Engineer: The target is a DUF116 domain-containing protein from the TACK group, possibly just one domain of it. Its site is a mostly helical surface, and our binder is a nanobody.

The target sequence is: MRAIEKLAKLRLSEFALSRFEKIAAKMGVDENRVLELYIDAKNNSGRERFKKIKHSDRILLLPQCLRSRDCIAKLGELGYECNNCGKCQIGPFIDEAKVLGYENILIISGGSIVPKIFTKFRPKASLGVGCLKELVMGSFVCQKFGIAGQGFPLLKDGCLETDLDWKLLRSMI

The starting nanobody is: QLQLVESGGGLVQAGGSMRLSCAASRNIDDYLVGWHRQAPGKQRELVAKIFLGVTRYADSVKGRFTISRDNTKNTVYLQMNSLKVEDTAVYYCAAYDTFDGETYWGQGTQVTVSS

Structure prediction before any mutation:
């Protein structure tokens, strides 16, 4: 992908968020509610296409904020590598995903790196975990790359030790 | 690109009902879709809009008109009840794509309410 095309994809995602702010204001509803509805709609419409893609052709993107406060993982070029230390649910979850056949599992520092990840790995599908704004931007990136996307929102925002419904997430892998 | 085709307009007596349809050439589930109308000599005005299940109406049609969608048919409807002569206008469907920021318009359908 050429540098100009990468820049255009990033700027499109940022413009999309401002469009949701405007729509929420015009409709008289909370912006987070609009983002939730959008992600639910995209997940529902894309679920069957996602399920048909074998696990080895998928990529699983986990947010760094699920890491334990005591996490010893080092930040690499594309994110963190889990040491499977047992201090949070990321390690066991990665193990379960590998049993299903996932080969591409990344713990990312933020959504801005997702286009670089997709260019390098060229997955056919992506399951991303993150805050609502990151999931909306990720959905636009998936649409631009032609990737079957699913998004799973965090229960709360934060820097570290945020949370989610792990049982429900395990049902989606 | 995206095509919108309105249908269902025509002549109706005051107090009657009519349903307009806006058929889209592809999926518009995540579009902001609106019905607008333009009476002769007047500016086009919003009548109703729908986004992801949330609906809003102009004050002049609240309680009489209902916007809805059938995502399996890529179609948005405007159910118009208790029609008044003042509702006479060309009705247009518009769909705003959140992904590209573009608004797409249909050709319009005439609604004439006779007394």
């Amino acid at each position: 992908m050429r540098a100009i095309e990468k820049l255009a994809k990033l700027r499109l995602s940022e413009f999309a968020l401002s469009r949701f702010e405007k729509i929420a204001a015009k409709m008289g509803v909370d912006e987070n509610r609009v983002l939730e509805l959008y992600i639910d709609a995209k997940n529902n419409s894309g679920r069957e296409r996602f399920k048909k893609i074998k696990h080895s052709d998928r990529i699983l993107l986990l947010p760094q904020c699920l890491r334990s406060r005591d996490c010893i993982a080092k930040l690499g070029e594309l994110g963190y590598e889990c040491n499977n230390c047992g201090k949070c649910q990321i390690g066991p979850f990665i193990d379960e995903a590998k049993v299903l056949g996932y080969e591409n599992i990344l713990i990312i520092s933020g959504g801005s790196i997702v286009p670089k990840i997709f260019t390098k790995f060229r997955p056919k599908a992506s399951l991303g975990v993150g805050c609502l704004k990151e999931l909306v931007m990720g959905s636009f990136v998936c649409q631009k790359f032609g990737i079957a996307g699913q998004g799973f929102p965090l229960l709360k925002d934060g820097c570290l030790e945020t949370d989610l419904d792990w049982k429900l997430l395990r049902s989606m892998i | 690109q995206l095509q919108l085709v309105e249908s269902g307009g025509g002549l109706v007596q005051a107090g009657g009902s009519m349903r307009l349809s806006c058929a889209a050439s592809r999926n518009i589930d995540d579009y902001l879709v609106g019905w607008h109308r333009q009476a002769p000599g007047k500016q086009r005005e919003l009548v109703a809009k729908i986004f992801l299940g949330v609906t809003r109406y102009a004050d002049s049609v609240k309680g009489r008109f209902t916007i809805s969608r059938d995502n399996t048919k890529n179609t948005v409807y405007l159910q118009m009840n208790s029609l008044k002569v003042e509702d006479t206008a060309v009705y247009y469907c518009a769909a705003y794509d959140t992904f590209d920021g573009e608004t797409y318009w249909g050709q319009g359908t005439q609604v004439t309410v006779s007394s």

Analyst: All structures and outcomes here are computed estimates, with nothing measured. Numbering runs sequentially along each chain rather than by an antibody scheme. The binder's CDR2 covers a hydrophobic patch around target I23, M27 and V34, CDR3 lies by target R19 and F140, and D30 in CDR1 forms a salt bridge with target K42.

Engineer: Edited residues are always the binder's, and those they touch are the target's. With the start as the current lead, what about L52V+F99I? L52 in CDR2 rests against L37 and Y38. F99 in CDR3 meets L12, F140 and Q143, and its backbone hydrogen-bonds to R19.

Analyst: This design comes out behind in the prediction. Its placement is uncertain, but smaller, beta-branched side chains may fill these spaces less well.

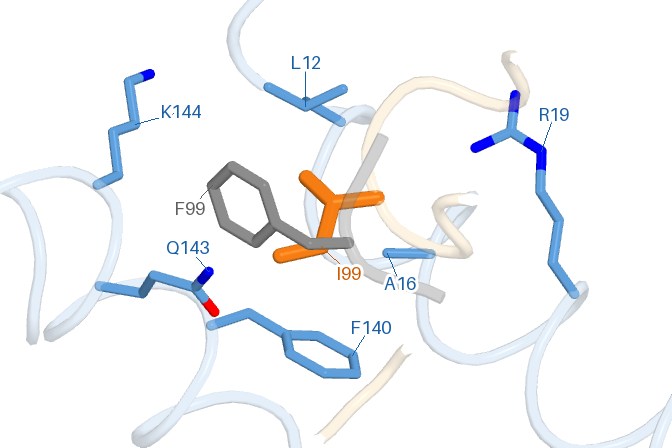
F99I near target L12, R19, F140 and Q143, with the old side chain gray, the new one orange and target residues blue. Here and below, any dashes link polar atoms that lie close in one sampled model; only those that persist from model to model count as bonds in the text.

Engineer: And L32E+G53K? L32 in CDR1 grazes I23 and M27, while G53 in CDR2 has no consistent partner.

Analyst: The pair is predicted to diminish binding sharply. No reliable arrangement emerges; placing charges beside a hydrophobic patch could be costly.

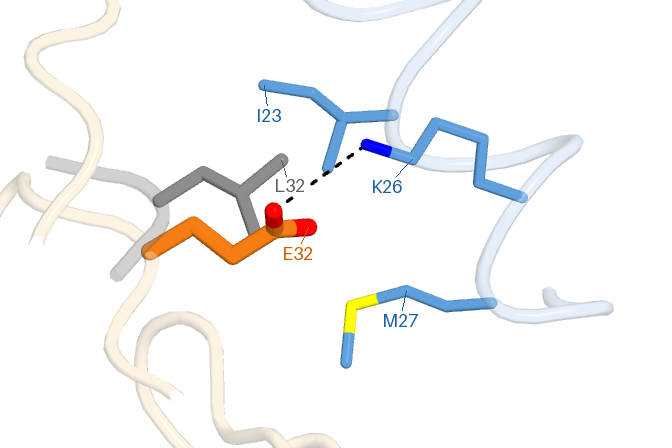
L32E beside target I23, K26 and M27.

Engineer: In CDR3, D100 and G101 both brush R19. What does D100R+G101K do?

Analyst: It comes out far behind in the prediction. New contacts are unclear, though the added positive charges might repel target R19.

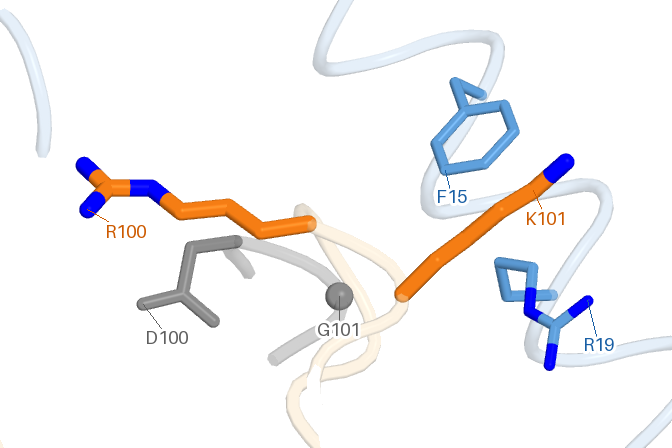
D100R+G101K with target F15 and R19.

Engineer: How about L32I+T98W? L32 skims I23 and M27; T98 in CDR3 lies against F20, its backbone bonding to R19.

Analyst: That is predicted to diminish binding greatly. Tryptophan may be too bulky here, a guess without a dependable structure.

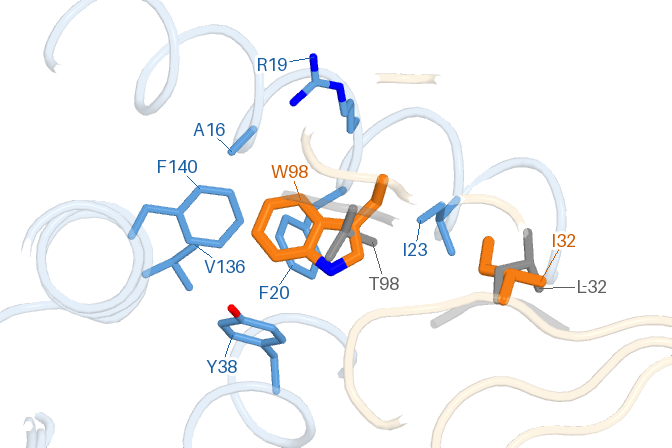
L32I+T98W laid onto the earlier design's pose, near target R19, F20, I23 and Y38.

Engineer: Take F51I+R56F in CDR2. F51 sits among F20, I23, M27 and V34, while R56 leans on M27 and hydrogen-bonds to its backbone.

Analyst: It falls far behind in the prediction, with no trustworthy placement. Isoleucine may cover the patch less fully, and phenylalanine's side chain cannot make arginine's hydrogen bond.

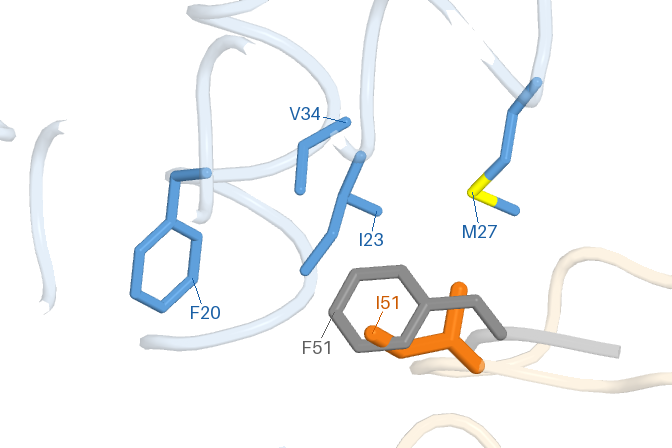
F51I among target F20, I23, M27 and V34.

Engineer: What of F99M+D100Q, where F99 contacts L12, F140 and Q143, and D100 grazes R19?

Analyst: It is predicted to diminish binding. The geometry is unresolved, but losing a flat ring or a negative charge near target R19 could matter.

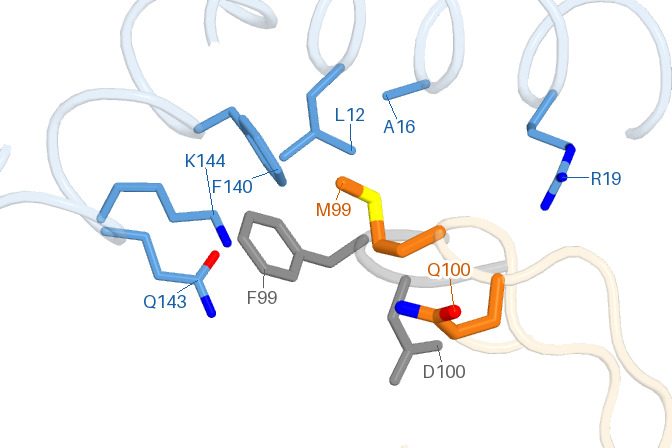
F99M+D100Q near target L12, R19, F140 and Q143.

Engineer: Y96 in CDR3 rests on I23, and G101 just reaches R19. How does Y96F+G101N fare?

Analyst: It comes out far behind in the prediction. No credible contacts are available to show whether the missing hydroxyl or glycine's lost flexibility is responsible.

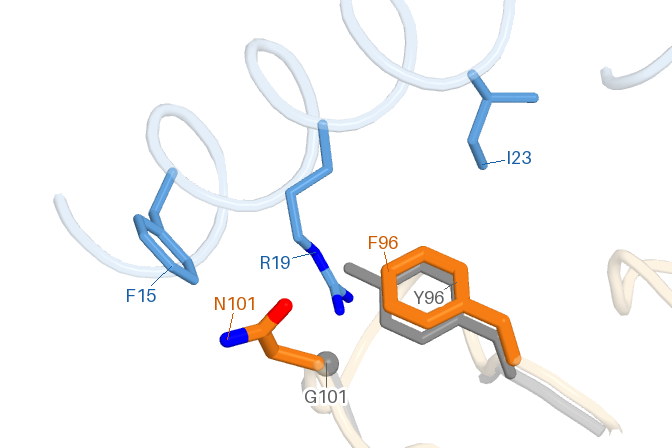
Y96F+G101N with target F15, R19 and I23.

Engineer: And R56F+T98I? R56 bonds to the backbone of M27, and T98 meets F20 and R19.

Analyst: It comes out about level in the prediction, so the current lead stays. Binder F56 only brushes K26 and M27. I98 keeps the backbone bond to R19 and touches both F20 and I23, while binder F99 loses Q143. Added hydrophobic contact may offset the losses.

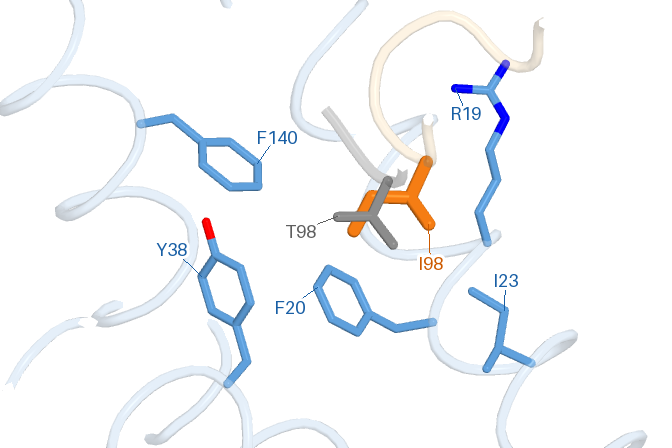
T98I beside target R19, F20 and I23.

Engineer: Consider Y96N+F99L, replacing the ring on I23 and the ring against L12, F140 and Q143.

Analyst: This is predicted to diminish binding steeply. Where it sits is uncertain, but both side chains shrink, plausibly giving up contact without compensation.

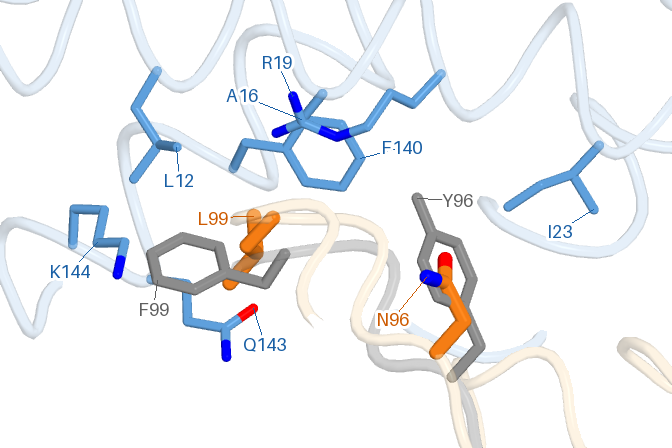
Y96N+F99L near target L12, R19, I23 and F140.

Engineer: What about L32F+F99I? L32 lightly touches I23 and M27, and F99 lies against L12, F140 and Q143.

Analyst: It lands far behind in the prediction, without a reliable fit. Extra bulk at binder position 32 might compound the loss of the ring at 99.

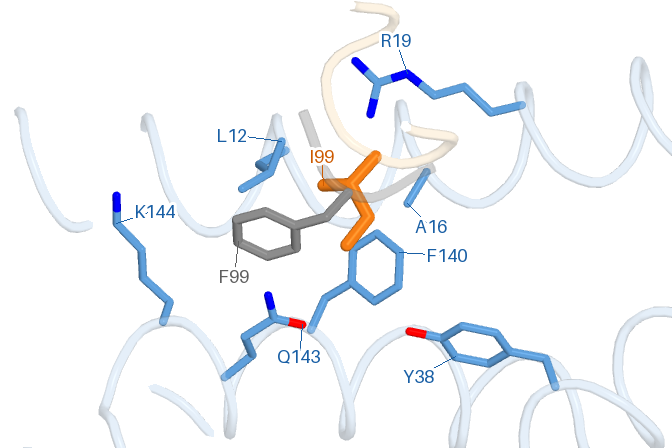
F99I laid onto the earlier design's pose, near target L12, R19, Y38 and F140.

Engineer: And F99Y+G101N, changing that same ring by F140 and the glycine that skims R19?

Analyst: It is predicted to diminish binding. Its contacts cannot be assigned, but keeping an aromatic ring is apparently not enough in this pairing.

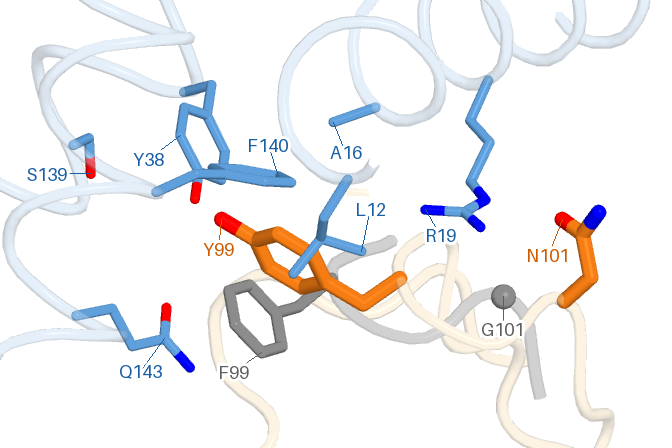
F99Y+G101N laid onto the earlier design's pose, near target R19, Y38, F140 and Q143.

Engineer: In CDR2, V54 touches M27 and V29, and R56 holds the backbone of M27. What does V54A+R56Y give?

Analyst: It comes out behind in the prediction. The arrangement is doubtful, though alanine may be too short to span valine's partners.

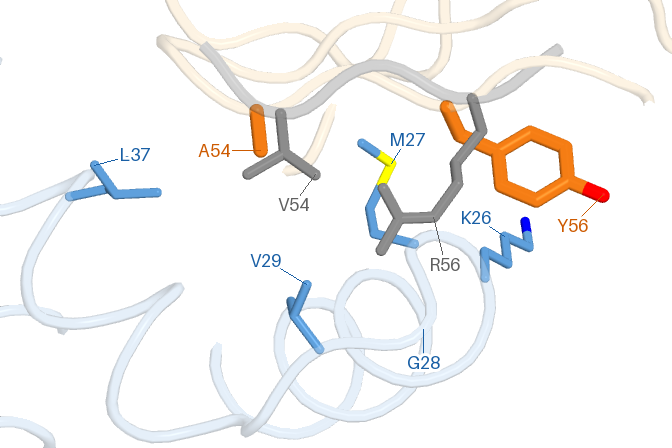
V54A+R56Y with target K26, M27, V29 and L37.

Engineer: How about Y96E+T98V? Y96 lies on I23, and T98 meets F20 and R19.

Analyst: It is predicted to boost binding and becomes the current lead. E96 forms salt bridges with target R19 and K26. V98 keeps the backbone bond to R19 and contacts F20 and I23. Elsewhere, binder D30 gains a hydrogen bond to Y38 and L32 settles against M27, while F99 loses Q143 and its bond to R19.

Glutamate likely suits the basic neighbors, and valine trades threonine's hydroxyl for a methyl beside hydrophobic ones. Neither edit can take sole credit.

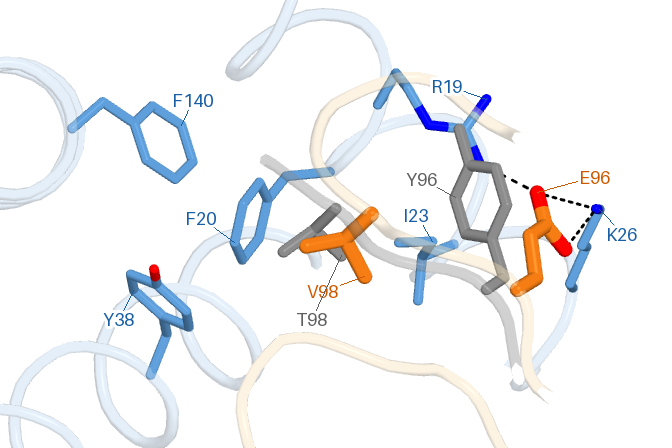
Y96E+T98V near target R19, F20, I23 and K26.

Engineer: Carrying those forward, what about L52V+R56N? L52 contacts L37 and Y38; R56 touches M27 and bonds to its backbone.

Analyst: It comes out ahead in the prediction and is now the current lead. V52 keeps both partners and adds A41, while N56 stays on M27 without the hydrogen bond. Binder D29 gains contact with K42 and a hydrogen bond to S45, and binder F51 reaches Y38. Together, the shorter side chains may let the loops sit closer to that helix.

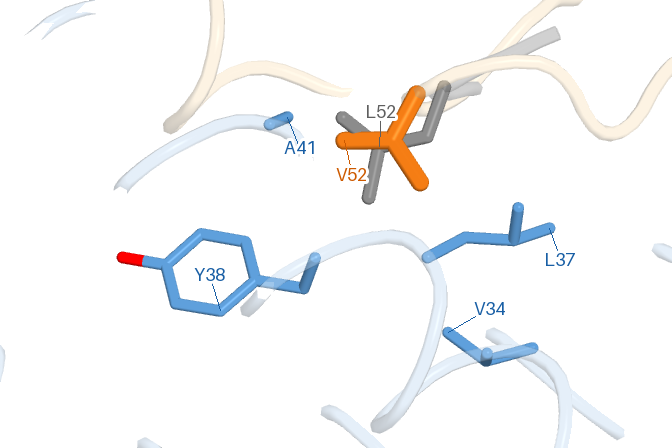
L52V beside target V34, L37, Y38 and A41.

Engineer: From there, what does V98Y+F99M do? V98 meets R19, F20 and I23, and F99 rests on F140.

Analyst: It is predicted to diminish binding greatly. Y98 touches A16, R19, F20 and F140 and hydrogen-bonds to Y38, M99 meets L12 and F140, and binder N56 bonds to the backbone of M27. However, binder D29 loses A41, K42 and S45. The larger residue may tip CDR1 away, so local gains can mislead.

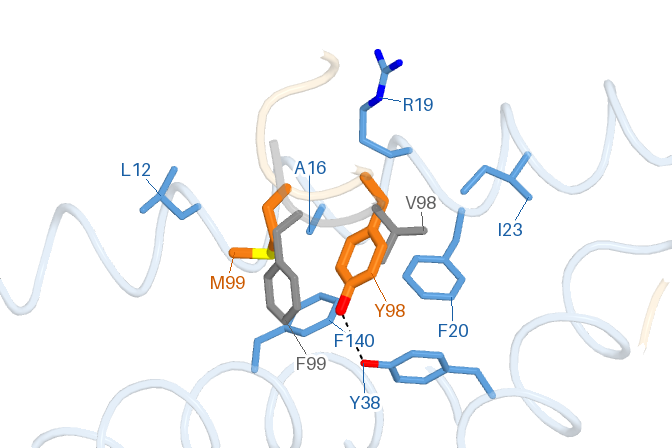
V98Y+F99M among target L12, R19, F20, Y38 and F140.

Engineer: And F51Y+V54A? In the current lead, F51 contacts F20, I23, V34 and Y38, while V54 spans M27 and V29.

Analyst: It comes out behind in the prediction. Y51 touches I23, M27 and V34, and A54 only grazes M27 and L37. Binder L32 gains I23 and K26, and F99 gains F20, but binder D29 loses K42 and S45, and D30 its bond to Y38. An added hydroxyl and a trimmed side chain may shift how the binder sits on the patch.

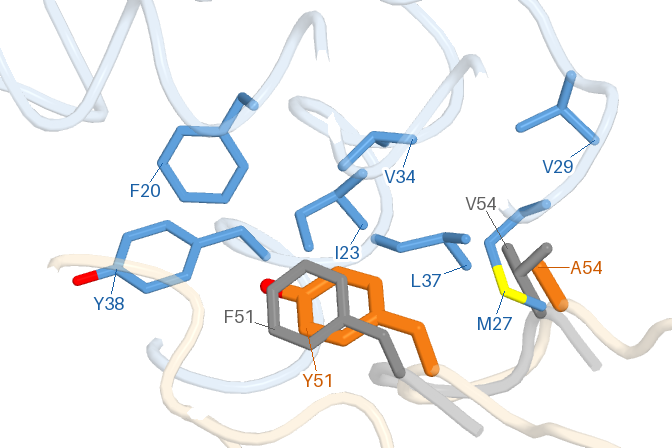
F51Y+V54A near target F20, I23, M27, V29 and V34.

Engineer: What of N56Y+D97Y? N56 lies on M27, and D97 in CDR3 brushes R19.

Analyst: Predicted binding is about unchanged, and the current lead stays. Y56 keeps M27, and Y97 hydrogen-bonds to Q143. Binder F99 gains Y38 while F51 loses I23, so the changes may cancel.

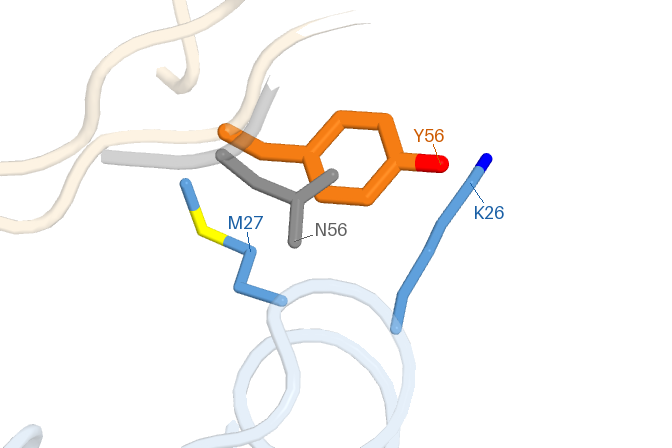
N56Y beside target K26 and M27.

Engineer: Which design is best overall?

Analyst: The one carrying L52V+R56N+Y96E+T98V. It comes out far ahead of the start in the prediction, with moderate confidence in its modelled interface.

Its sequence is: QLQLVESGGGLVQAGGSMRLSCAASRNIDDYLVGWHRQAPGKQRELVAKIFVGVTNYADSVKGRFTISRDNTKNTVYLQMNSLKVEDTAVYYCAAEDVFDGETYWGQGTQVTVSS

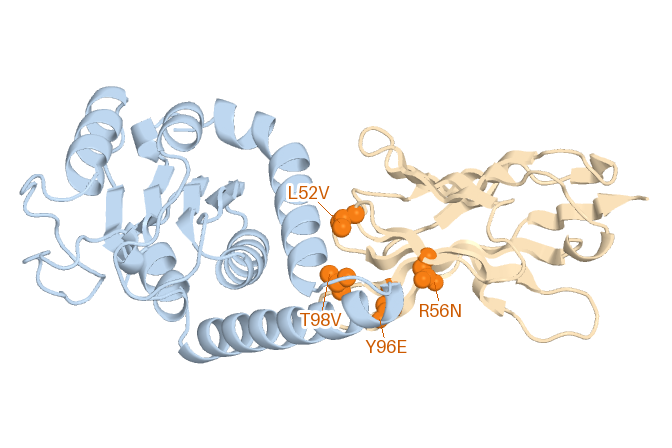
The whole final complex, with the target pale blue, the binder pale orange and side chains that differ from the start as orange spheres.

Engineer: So what does this target want from a binder?

Analyst: The predictions favor a hydrophobic center with acidic residues around it. Binder F51 lays a ring across target F20, I23, V34 and Y38, supported by compact valines at 52, 54 and 98. Binder E96 pairs with target R19 and K26, while binder D29 and D30 engage the helix bearing target Y38, K42 and S45. Binder position 56 appears more tolerant, with its hydrogen bond dispensable.

They also favor keeping binder F99 by target F140, along with binder L32, F51, V54 and G101, since every design replacing one falls behind. They argue against large aromatics at binder position 98, positive charges near target R19, and charges at binder positions 32 and 53. Because the edits all come in pairs, each single-position preference remains an inference.